A surface that mixes exposed hydrocarbon with charged side chains poses a double problem: a binder must cover the nonpolar groups without stranding charges away from water. Such a site occurs on a DUF465 domain-containing protein from Rhodobacterales, where leucines and a phenylalanine lie among lysines, glutamates, histidines and an arginine, across helices and an intervening loop.

The target sequence is: MWRTLPMAEMMHEIADDFPEFADKLTTMREADTGFAEKLAEYDLLNKKVIEAETREKPTHHFREEALKKKRALLKDEIYTVLSA

The starting antibody Fv is: VH: QVQLVQSGAEVKKPGSSVKVSCKASGYFSDIDDYSWVRQAPGQGLEWMGRIIPMLGTANYAQKFQGRVTITADKSTSTAYMELSSLRSEDTAVYYCARANLLYSSDAAFDYWGQGTTVTVSS VL: QSVLTQPPSASGTPGQRVTISCSGSSSNFGDSDFNWYQQLPGTAPKLLIYDNDKRPRGVPDRFSGSKSGTSASLAISGLQSEDEADYYCAADDPSSDTVVFGGGIKLTVL

This is the structural model for those sequences.
């Protein structure tokens, strides 16, 4: 099991959005470097969007809009791969 | 890694327009900031504007508003800058530059094109 | 347009530590991160420091950056003759969604 310890973790990860694909996510993350990179990019984007929305690190509207749009597009791409 | 290759030097007459291209090779991200920065002979760097291809929206420094148009073609990984109503003071080297908006907080331009010399003379 | 101010020139001797400054108004740049560029004669600018104090891969650790309020500093320790170049600071102005470069500073190594 790739999560080897019970972590008290409040971070939202892409896997939390797709519990029905948990096994496939684990398998594909290891087997497909491109997919693993896409997952990592989604998690980083989500962190950056949350930092901007909570004003922990304010940014200009142009950048915030782009980050949010990219996050939504990556989530859709990930779902398409998982549901295929 | 990313490499930015710009179109060749141009000699233009006052009142005409110039369009410079900047092709990204290796890796292209539609969330990148593709900016244009110019430098007149013996002068400093001057930011002209940017496009984020994901948004399809460009924005410009006020000095160039109304004369500059920045576009991108995602299918060819190419950004363009067109400057109209050219004057002799537009003689400069024009650079394209890229910043990754995900990995740096703002416009940290880690890749630069080789520059395109535009000479405006009568 | 908002302005980042740099002194026009600085000098040092080999082996010295030199500090180059950059400042802007708090209303435009109070929340901004500062980036630094080195430009050797006849070449494109090169990113030297980003996000105030981070070095890209390949930049020697004798280059360091810092920010205090709306003032940014680039420090060069162990000054070498090849450090003779123009240096630019830059920052985003989020109020206008623009990027502003400082006027540049010519560093001479004596």
């Amino acid at each position: 099991m790739w999560r080897t310890l019970p972590m008290a973790e409040m971070m939202h990860e892409i896997a939390d959005d797709f519990p029905e694909f948990a096994d496939k996510l684990t398998t594909m993350r290891e087997a497909d470097t491109g997919f693993a990179e896409k997952l990592a990019e989604y998690d980083l984007l989500n962190k950056k969007v949350i930092e901007a929305e909570t004003r922990e690190k304010p940014t200009h509207h142009f950048r915030e809009e782009a980050l949010k749009k990219k996050r939504a597009l990556l989530k859709d791409e990930i779902y398409t791969v998982l549901s295929a | 890694q990313v490499q930015l290759v710009q179109s060749g030097a141009e000699v233009k007459k006052p009142g005409s327009s110039v369009k410079v291209s900047c092709k990204a090779s290796g890796y292209f991200s539609d969330i990148d900031d593709y900016s244009w920065v110019r430098q007149a002979p013996g002068q400093g760097l001057e930011w002209m504007g940017r496009i984020i291809p994901m948004l399809g929206t460009a924005n410009y420094a006020q000095k160039f508003q109304g004369r500059v148009t920045i576009t991108a073609d995602k299918s060819t990984s190419t950004a363009y800058m067109e400057l109209s109503s050219l004057r002799s003071e537009d003689t400069a080297v024009y650079y394209c530059a890229r910043a990754n908006l995900l990995y740096s907080s703002d416009a940290a331009f880690d890749y630069w094109g080789q520059g395109t010399t535009v000479t405006v003379s009568s | 347009q908002s302005v980042l101010t740099q002194p026009p020139s600085a000098s040092g001797t080999p082996g010295q530590r030199v500090t180059i400054s950059c400042s802007g108004s708090s209303s435009n740049f109070g929340d901004s991160d500062f980036n630094w560029y080195q430009q050797l004669p006849g070449t494109a600018p090169k990113l030297l420091i980003y996000d105030n104090d981070k070095r890209p891969r390949g930049v020697p650790d004798r280059f360091s950056g810092s920010k205090s309020g709306t003032s940014a500093s680039l420090a060069i320790s162990g000054l070498q003759s090849e450090d003779e170049a123009d240096y630019y600071c830059a920052a985003d102005d989020p109020s206008s969604d623009t990027v502003v470069f400082g006027g540049g500073i010519k560093l001479t190594v004596l």

Numbering is sequential along each chain. Antibody residues are marked VH or VL, and unmarked residues belong to the target. All structures and effects described here are predictions from a model, untested by experiment. Each mutant is made from and compared with the running best, initially the starting Fv.

VH L55V, in CDR-H2, is predicted to be neutral. Valine lies against Phe62, Glu65 and Ala66 just as leucine does, suggesting that a shorter aliphatic group suffices on this helix face. Leucine is retained.

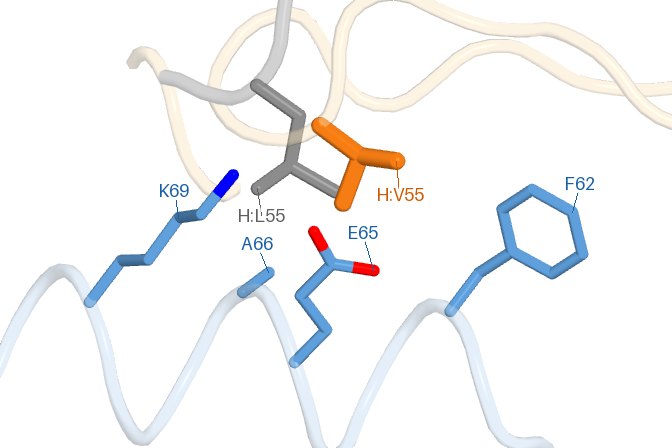
VH L55V, with the old side chain in gray, the new one in orange, and target Phe62, Glu65, Ala66 and Lys69 in blue. Only one of the repeated predictions is pictured each time, with dashes for its possible hydrogen bonds; the discussion ignores those that don't recur across predictions.

VH M54W is expected to reduce affinity sharply and is set aside. Methionine rests along Lys69, Lys70 and Leu73, with a backbone hydrogen bond to Lys69. The mutant cannot be placed reliably on the target, so a poor fit of the rigid indole is only a conjecture.

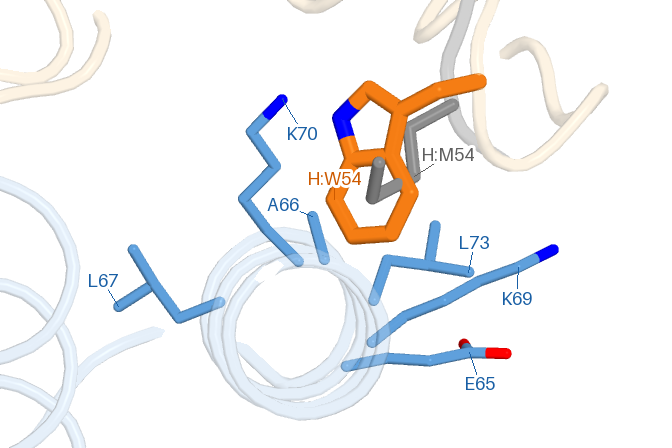
VH M54W laid onto the earlier design's pose, near target Lys69, Lys70 and Leu73.

With VH S104I and S105A together, in CDR-H3, computed binding is essentially unchanged. Both serines are peripheral; the new isoleucine finds no lasting partner, and the alanine only grazes Arg63. Although VH Asp106 gains a hydrogen bond to Thr59, the serines stay.

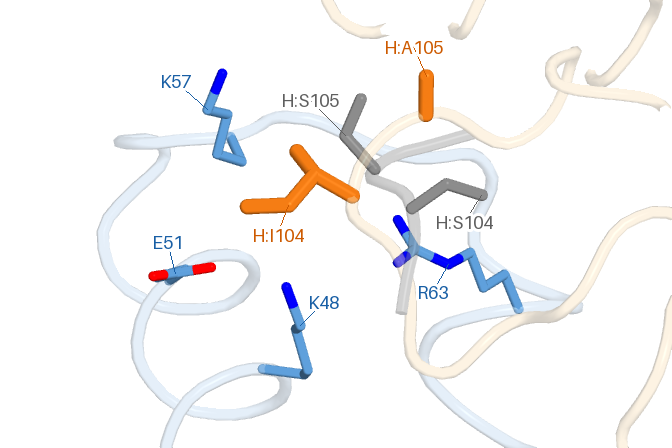
VH S104I and S105A, with the old binder laid onto the new pose, near target Lys57 and Arg63.

VH S104D is predicted to be deleterious and is dropped. Serine only brushes Arg63, and a carboxylate might seem a natural partner for that cation. The mutant yields no dependable binding geometry, however, leaving the loss unexplained.

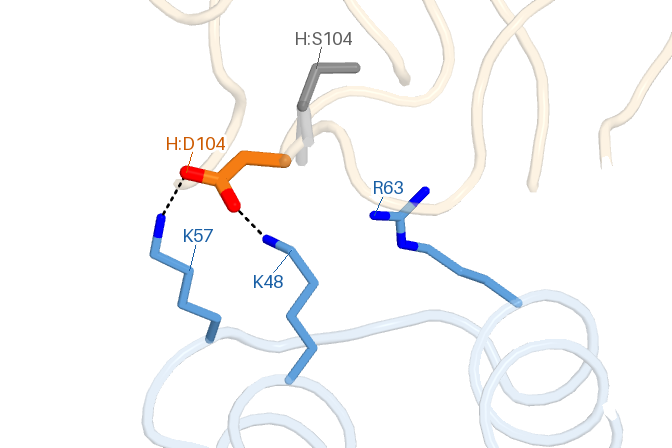
VH S104D with target Lys48, Lys57 and Arg63.

The CDR-H3 pair VH L101W and L102I is predicted to boost binding. Leucine at VH 101 contacts Arg63, whereas tryptophan spreads across Glu41, Leu44, Leu45, Lys48 and Leu67, taking over much of the surface formerly covered by VH Leu102. The new isoleucine keeps Leu44 and adds a backbone hydrogen bond to Lys48, while VH Asp33 gains bonds to His60 and Arg63. A broad indole plausibly suits this leucine-rich patch, though neither mutation is tested alone. The double mutant becomes the running best.

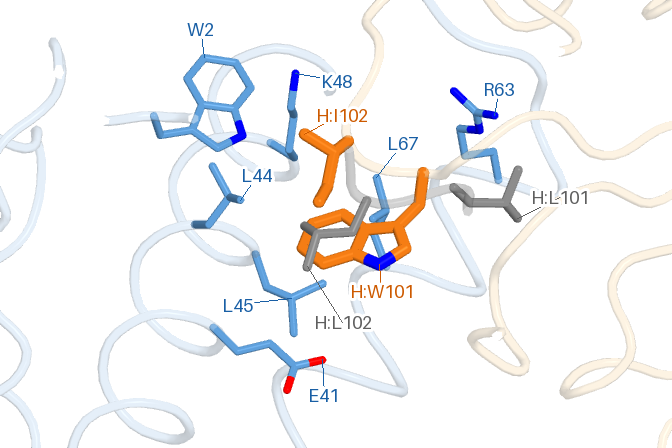
VH L101W and L102I with target Glu41, Leu44, Leu45, Lys48, Arg63 and Leu67.

Computed binding goes down with VH L55Y. Tyrosine keeps Phe62 and Glu65 but loses Ala66, perhaps because its ring cannot nestle against the helix as leucine or valine can. Leucine remains.

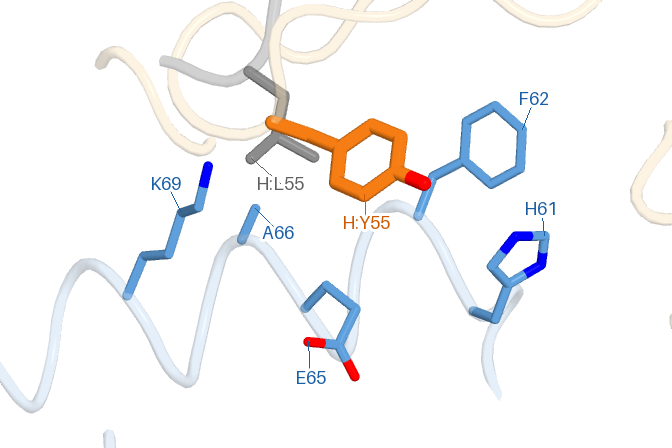
VH L55Y with target Phe62, Glu65 and Ala66.

VH W101V with I102E is computed to be unfavorable and is not kept. Valine reaches only Leu67, giving up the rest of the tryptophan's patch. Glutamate preserves the Leu44 contact and the backbone bond to Lys48. Lost nonpolar coverage is a likely cause, although placing a charge beside Leu44 may also contribute.

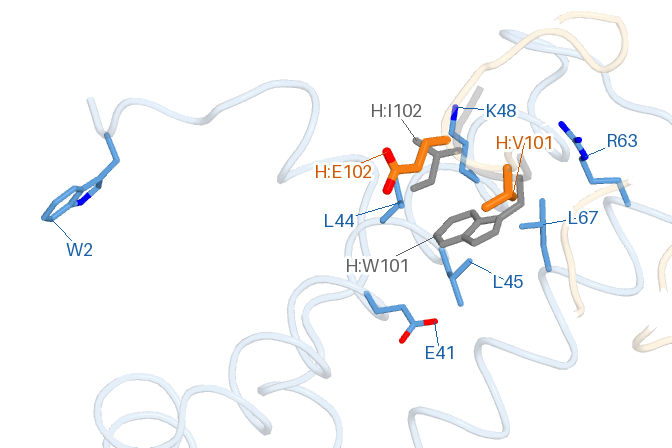
VH W101V and I102E with target Glu41, Leu44, Leu45, Lys48 and Leu67.

Combining VH I52V and L55V is expected to leave affinity about the same. Isoleucine at VH 52 touches His60, Phe62, Arg63 and Ala66, and valine only Phe62, while VH 55 keeps its partners. The extra reach apparently adds little, and the running best stands.

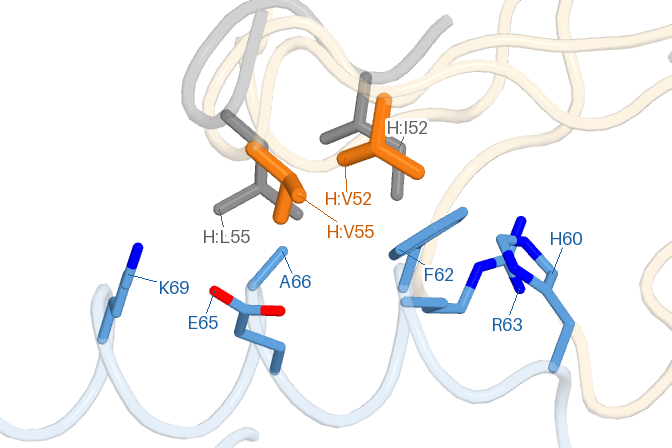
VH I52V and L55V with target His60, Phe62, Arg63, Glu65 and Ala66.

VH D33A, in CDR-H1, is expected to enhance affinity and is carried forward. Aspartate forms a hydrogen bond to His60 and a salt bridge with Arg63, both of which alanine forfeits. Other groups step in: VH Ile31 makes a backbone hydrogen bond to Arg63, VL Asp92 bonds to His60, and VL Asp31 meets Pro58, although VH Tyr103 and VH Asp106 lose hydrogen bonds. The original carboxylate may cost more to strip of water than its interactions repay.

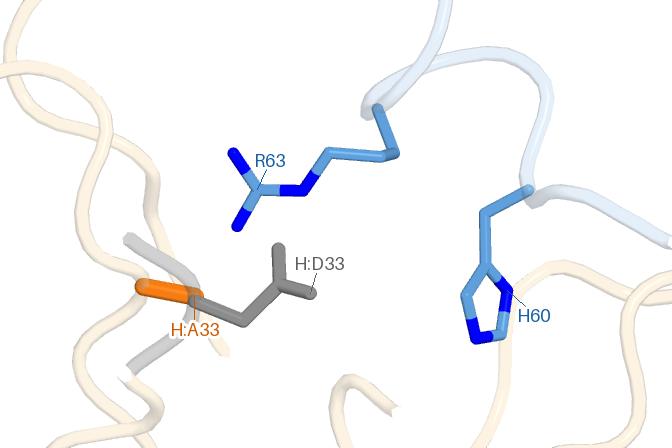
VH D33A with target His60 and Arg63.

VH S104M is predicted to diminish binding greatly, so serine stays. Neither side chain makes more than glancing contact. Elsewhere, VH Trp101 trades Glu41 for Arg63, VH Ile31 loses its bond to Arg63, and VH Ile52 leaves Ala66. This suggests an indirect disturbance, but does not clearly account for so large a loss.

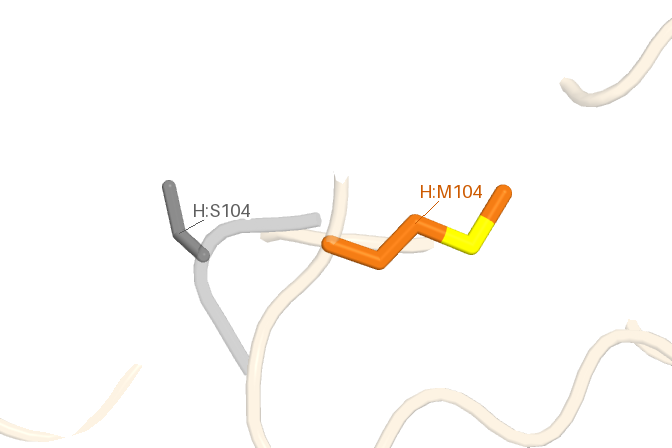
VH S104M, with the old binder laid onto the new pose and no target residue close enough to be drawn.

With VH I52H, computed binding goes down steeply, and the mutation is discarded. Isoleucine spans Phe62 and Ala66; histidine keeps Phe62 but exchanges Ala66 for Arg63. The bonds from VH Ile31 to Arg63 and VL Asp92 to His60 disappear as CDR-H3 gains contacts with Arg63. A flat, polar imidazole seems ill suited to a place that accepts either isoleucine or valine.

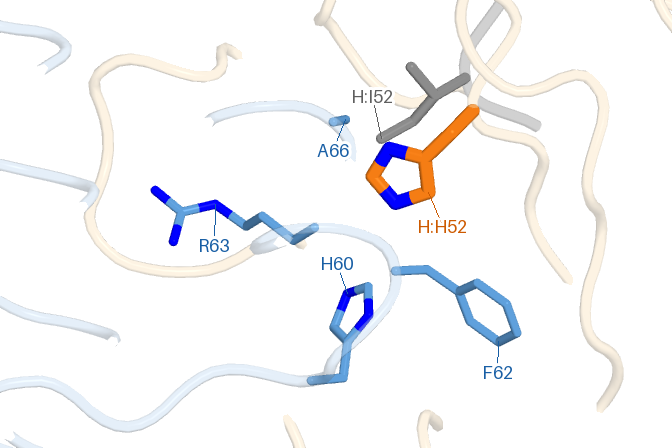
VH I52H with target His60, Phe62, Arg63 and Ala66.

VH M54I together with VL D97N is predicted to be neutral. Isoleucine keeps the methionine's partners and adds Ala66 and a backbone hydrogen bond to Lys69. In CDR-L3, asparagine surrenders nearly all of the aspartate's hold on His60, His61 and Phe62. A gain may offset a loss, or both may be small. Neither mutation is adopted.

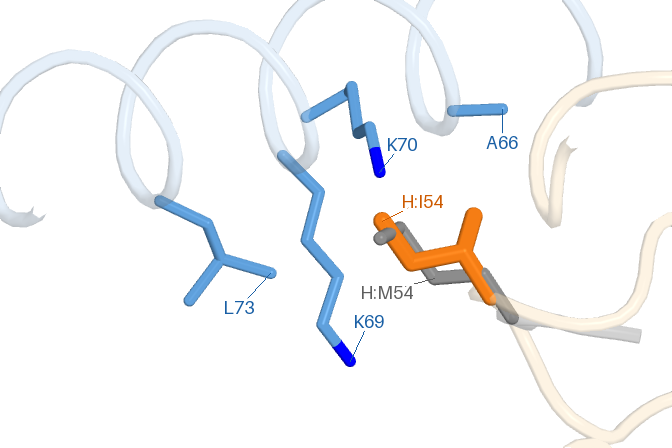
VH M54I with target Ala66, Lys69, Lys70 and Leu73.

Computed binding goes up with VH R50T, in CDR-H2, and this mutant becomes the running best. Both side chains touch Phe62, and the new contacts arise elsewhere: VL Pro94 meets Thr59, and VL Asp97 adds a hydrogen bond to His61. Removing a long cation near a basic stretch of the target may let CDR-L3 settle closer.

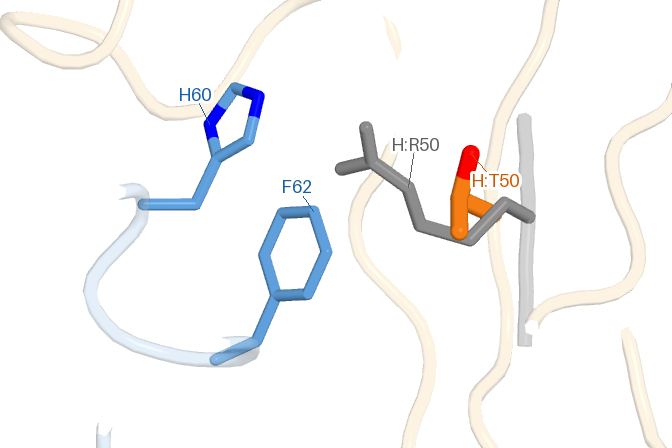
VH R50T with target His60 and Phe62.

VH L55R is computed to be unfavorable and is left behind. Arginine keeps Phe62 and forms a salt bridge with Glu65, but abandons leucine's contacts with Ala66 and Lys69. As with tyrosine, the larger and more polar group appears to sacrifice a close fit at Ala66, which valine preserves.

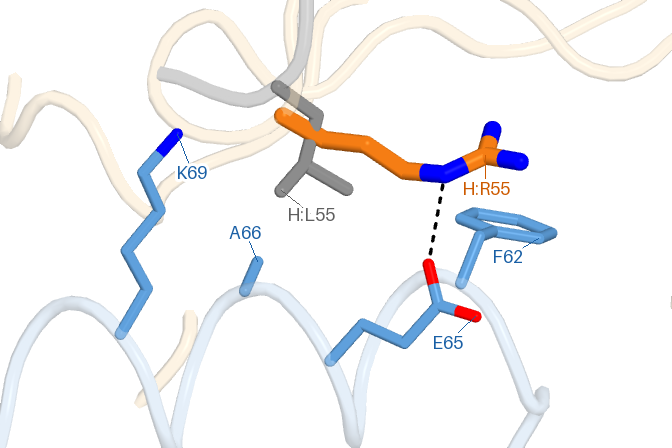
VH L55R with target Phe62, Glu65, Ala66 and Lys69.

VL P94D, in CDR-L3, leaves computed binding about level. Aspartate lies against Pro58 and Thr59 as proline does, and adds a hydrogen bond to the Thr59 backbone. That bond may merely replace one to water, and proline is retained.

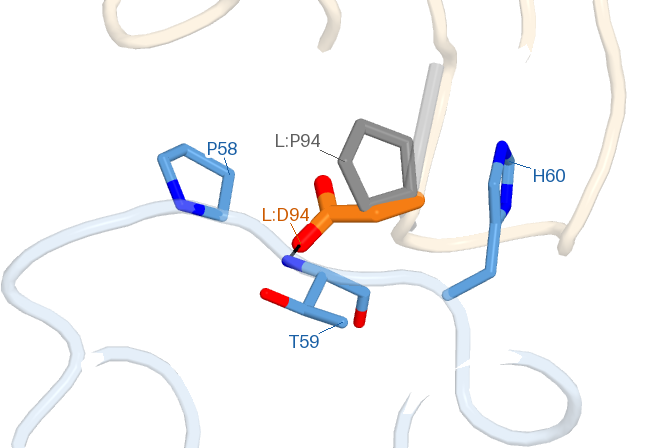
VL P94D with target Pro58, Thr59 and His60.

VL T98E is expected to have little effect on affinity. Threonine and glutamate both only skim His60, consistent with a position at the rim of the interface. Threonine stays.

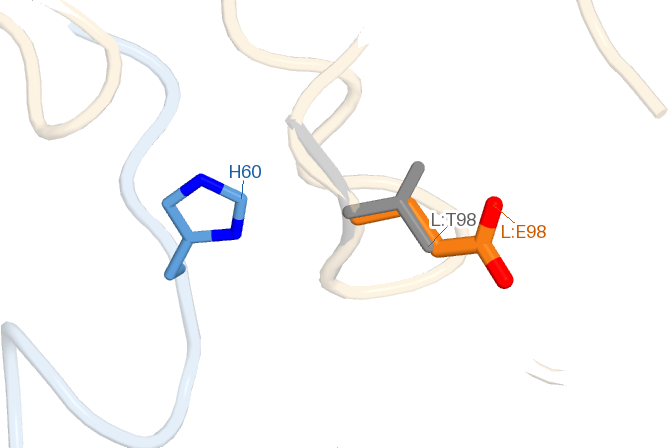
VL T98E with target His60.

VH I52V on its own is predicted to be neutral and is not taken up. Valine again holds Phe62 while releasing Arg63 and Ala66, which suggests that aliphatic contact with the phenyl ring is this position's main contribution.

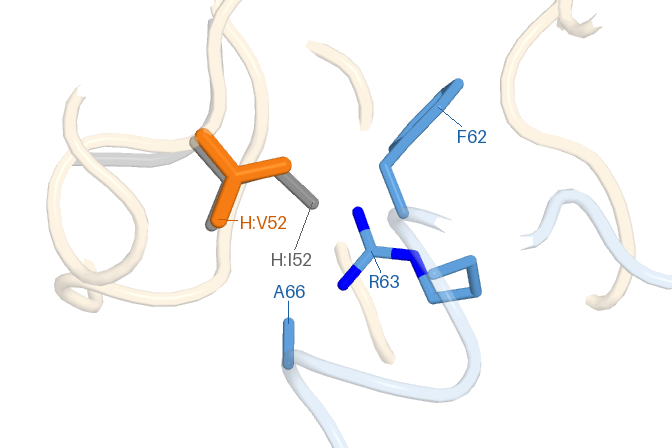
VH I52V with target Phe62, Arg63 and Ala66.

The best design overall carries VH D33A, R50T, L101W and L102I. Its computed binding is far better than that of the starting Fv, and its interface is modelled with confidence.

Its sequence is: VH: QVQLVQSGAEVKKPGSSVKVSCKASGYFSDIDAYSWVRQAPGQGLEWMGTIIPMLGTANYAQKFQGRVTITADKSTSTAYMELSSLRSEDTAVYYCARANWIYSSDAAFDYWGQGTTVTVSS VL: QSVLTQPPSASGTPGQRVTISCSGSSSNFGDSDFNWYQQLPGTAPKLLIYDNDKRPRGVPDRFSGSKSGTSASLAISGLQSEDEADYYCAADDPSSDTVVFGGGIKLTVL

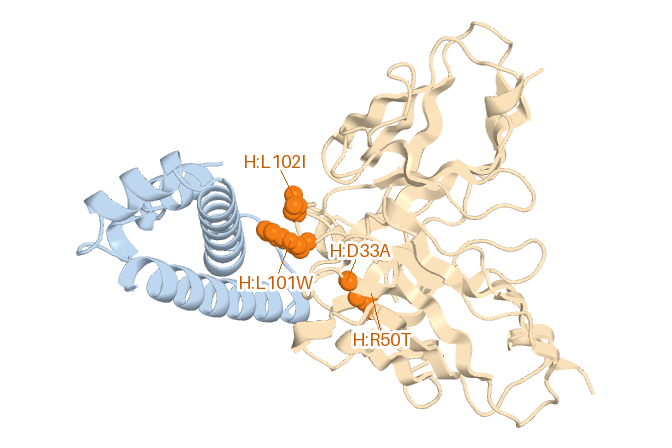
The whole final complex, with the target in pale blue, the binder in pale orange and the side chains that differ from the start as orange spheres.

For this target, the predictions favor nonpolar cover on the helices and acidic partners for the surrounding basic groups. The patch around Leu44, Leu45 and Leu67 is best served by a large aromatic at VH 101 paired with isoleucine at VH 102. The face bearing Phe62 and Ala66 prefers compact aliphatic groups at VH 52 and VH 55, with VH Ile31 and VH Met54 extending the cover toward Lys70 and Leu73. Around them, VH Asp30 pairs with Lys70, VH Asp106 with Arg63 and VL Asp33 with Lys57, while VL Asp92 and VL Asp97 engage His60 and His61.

Small, uncharged residues are favored at VH 33 and VH 50. The predictions argue against histidine at VH 52, tryptophan at VH 54, tyrosine or arginine at VH 55, and aspartate or methionine at VH 104. A salt bridge alone is no assurance of better computed binding: at both VH 33 and VH 55, the preferred side chain does without one.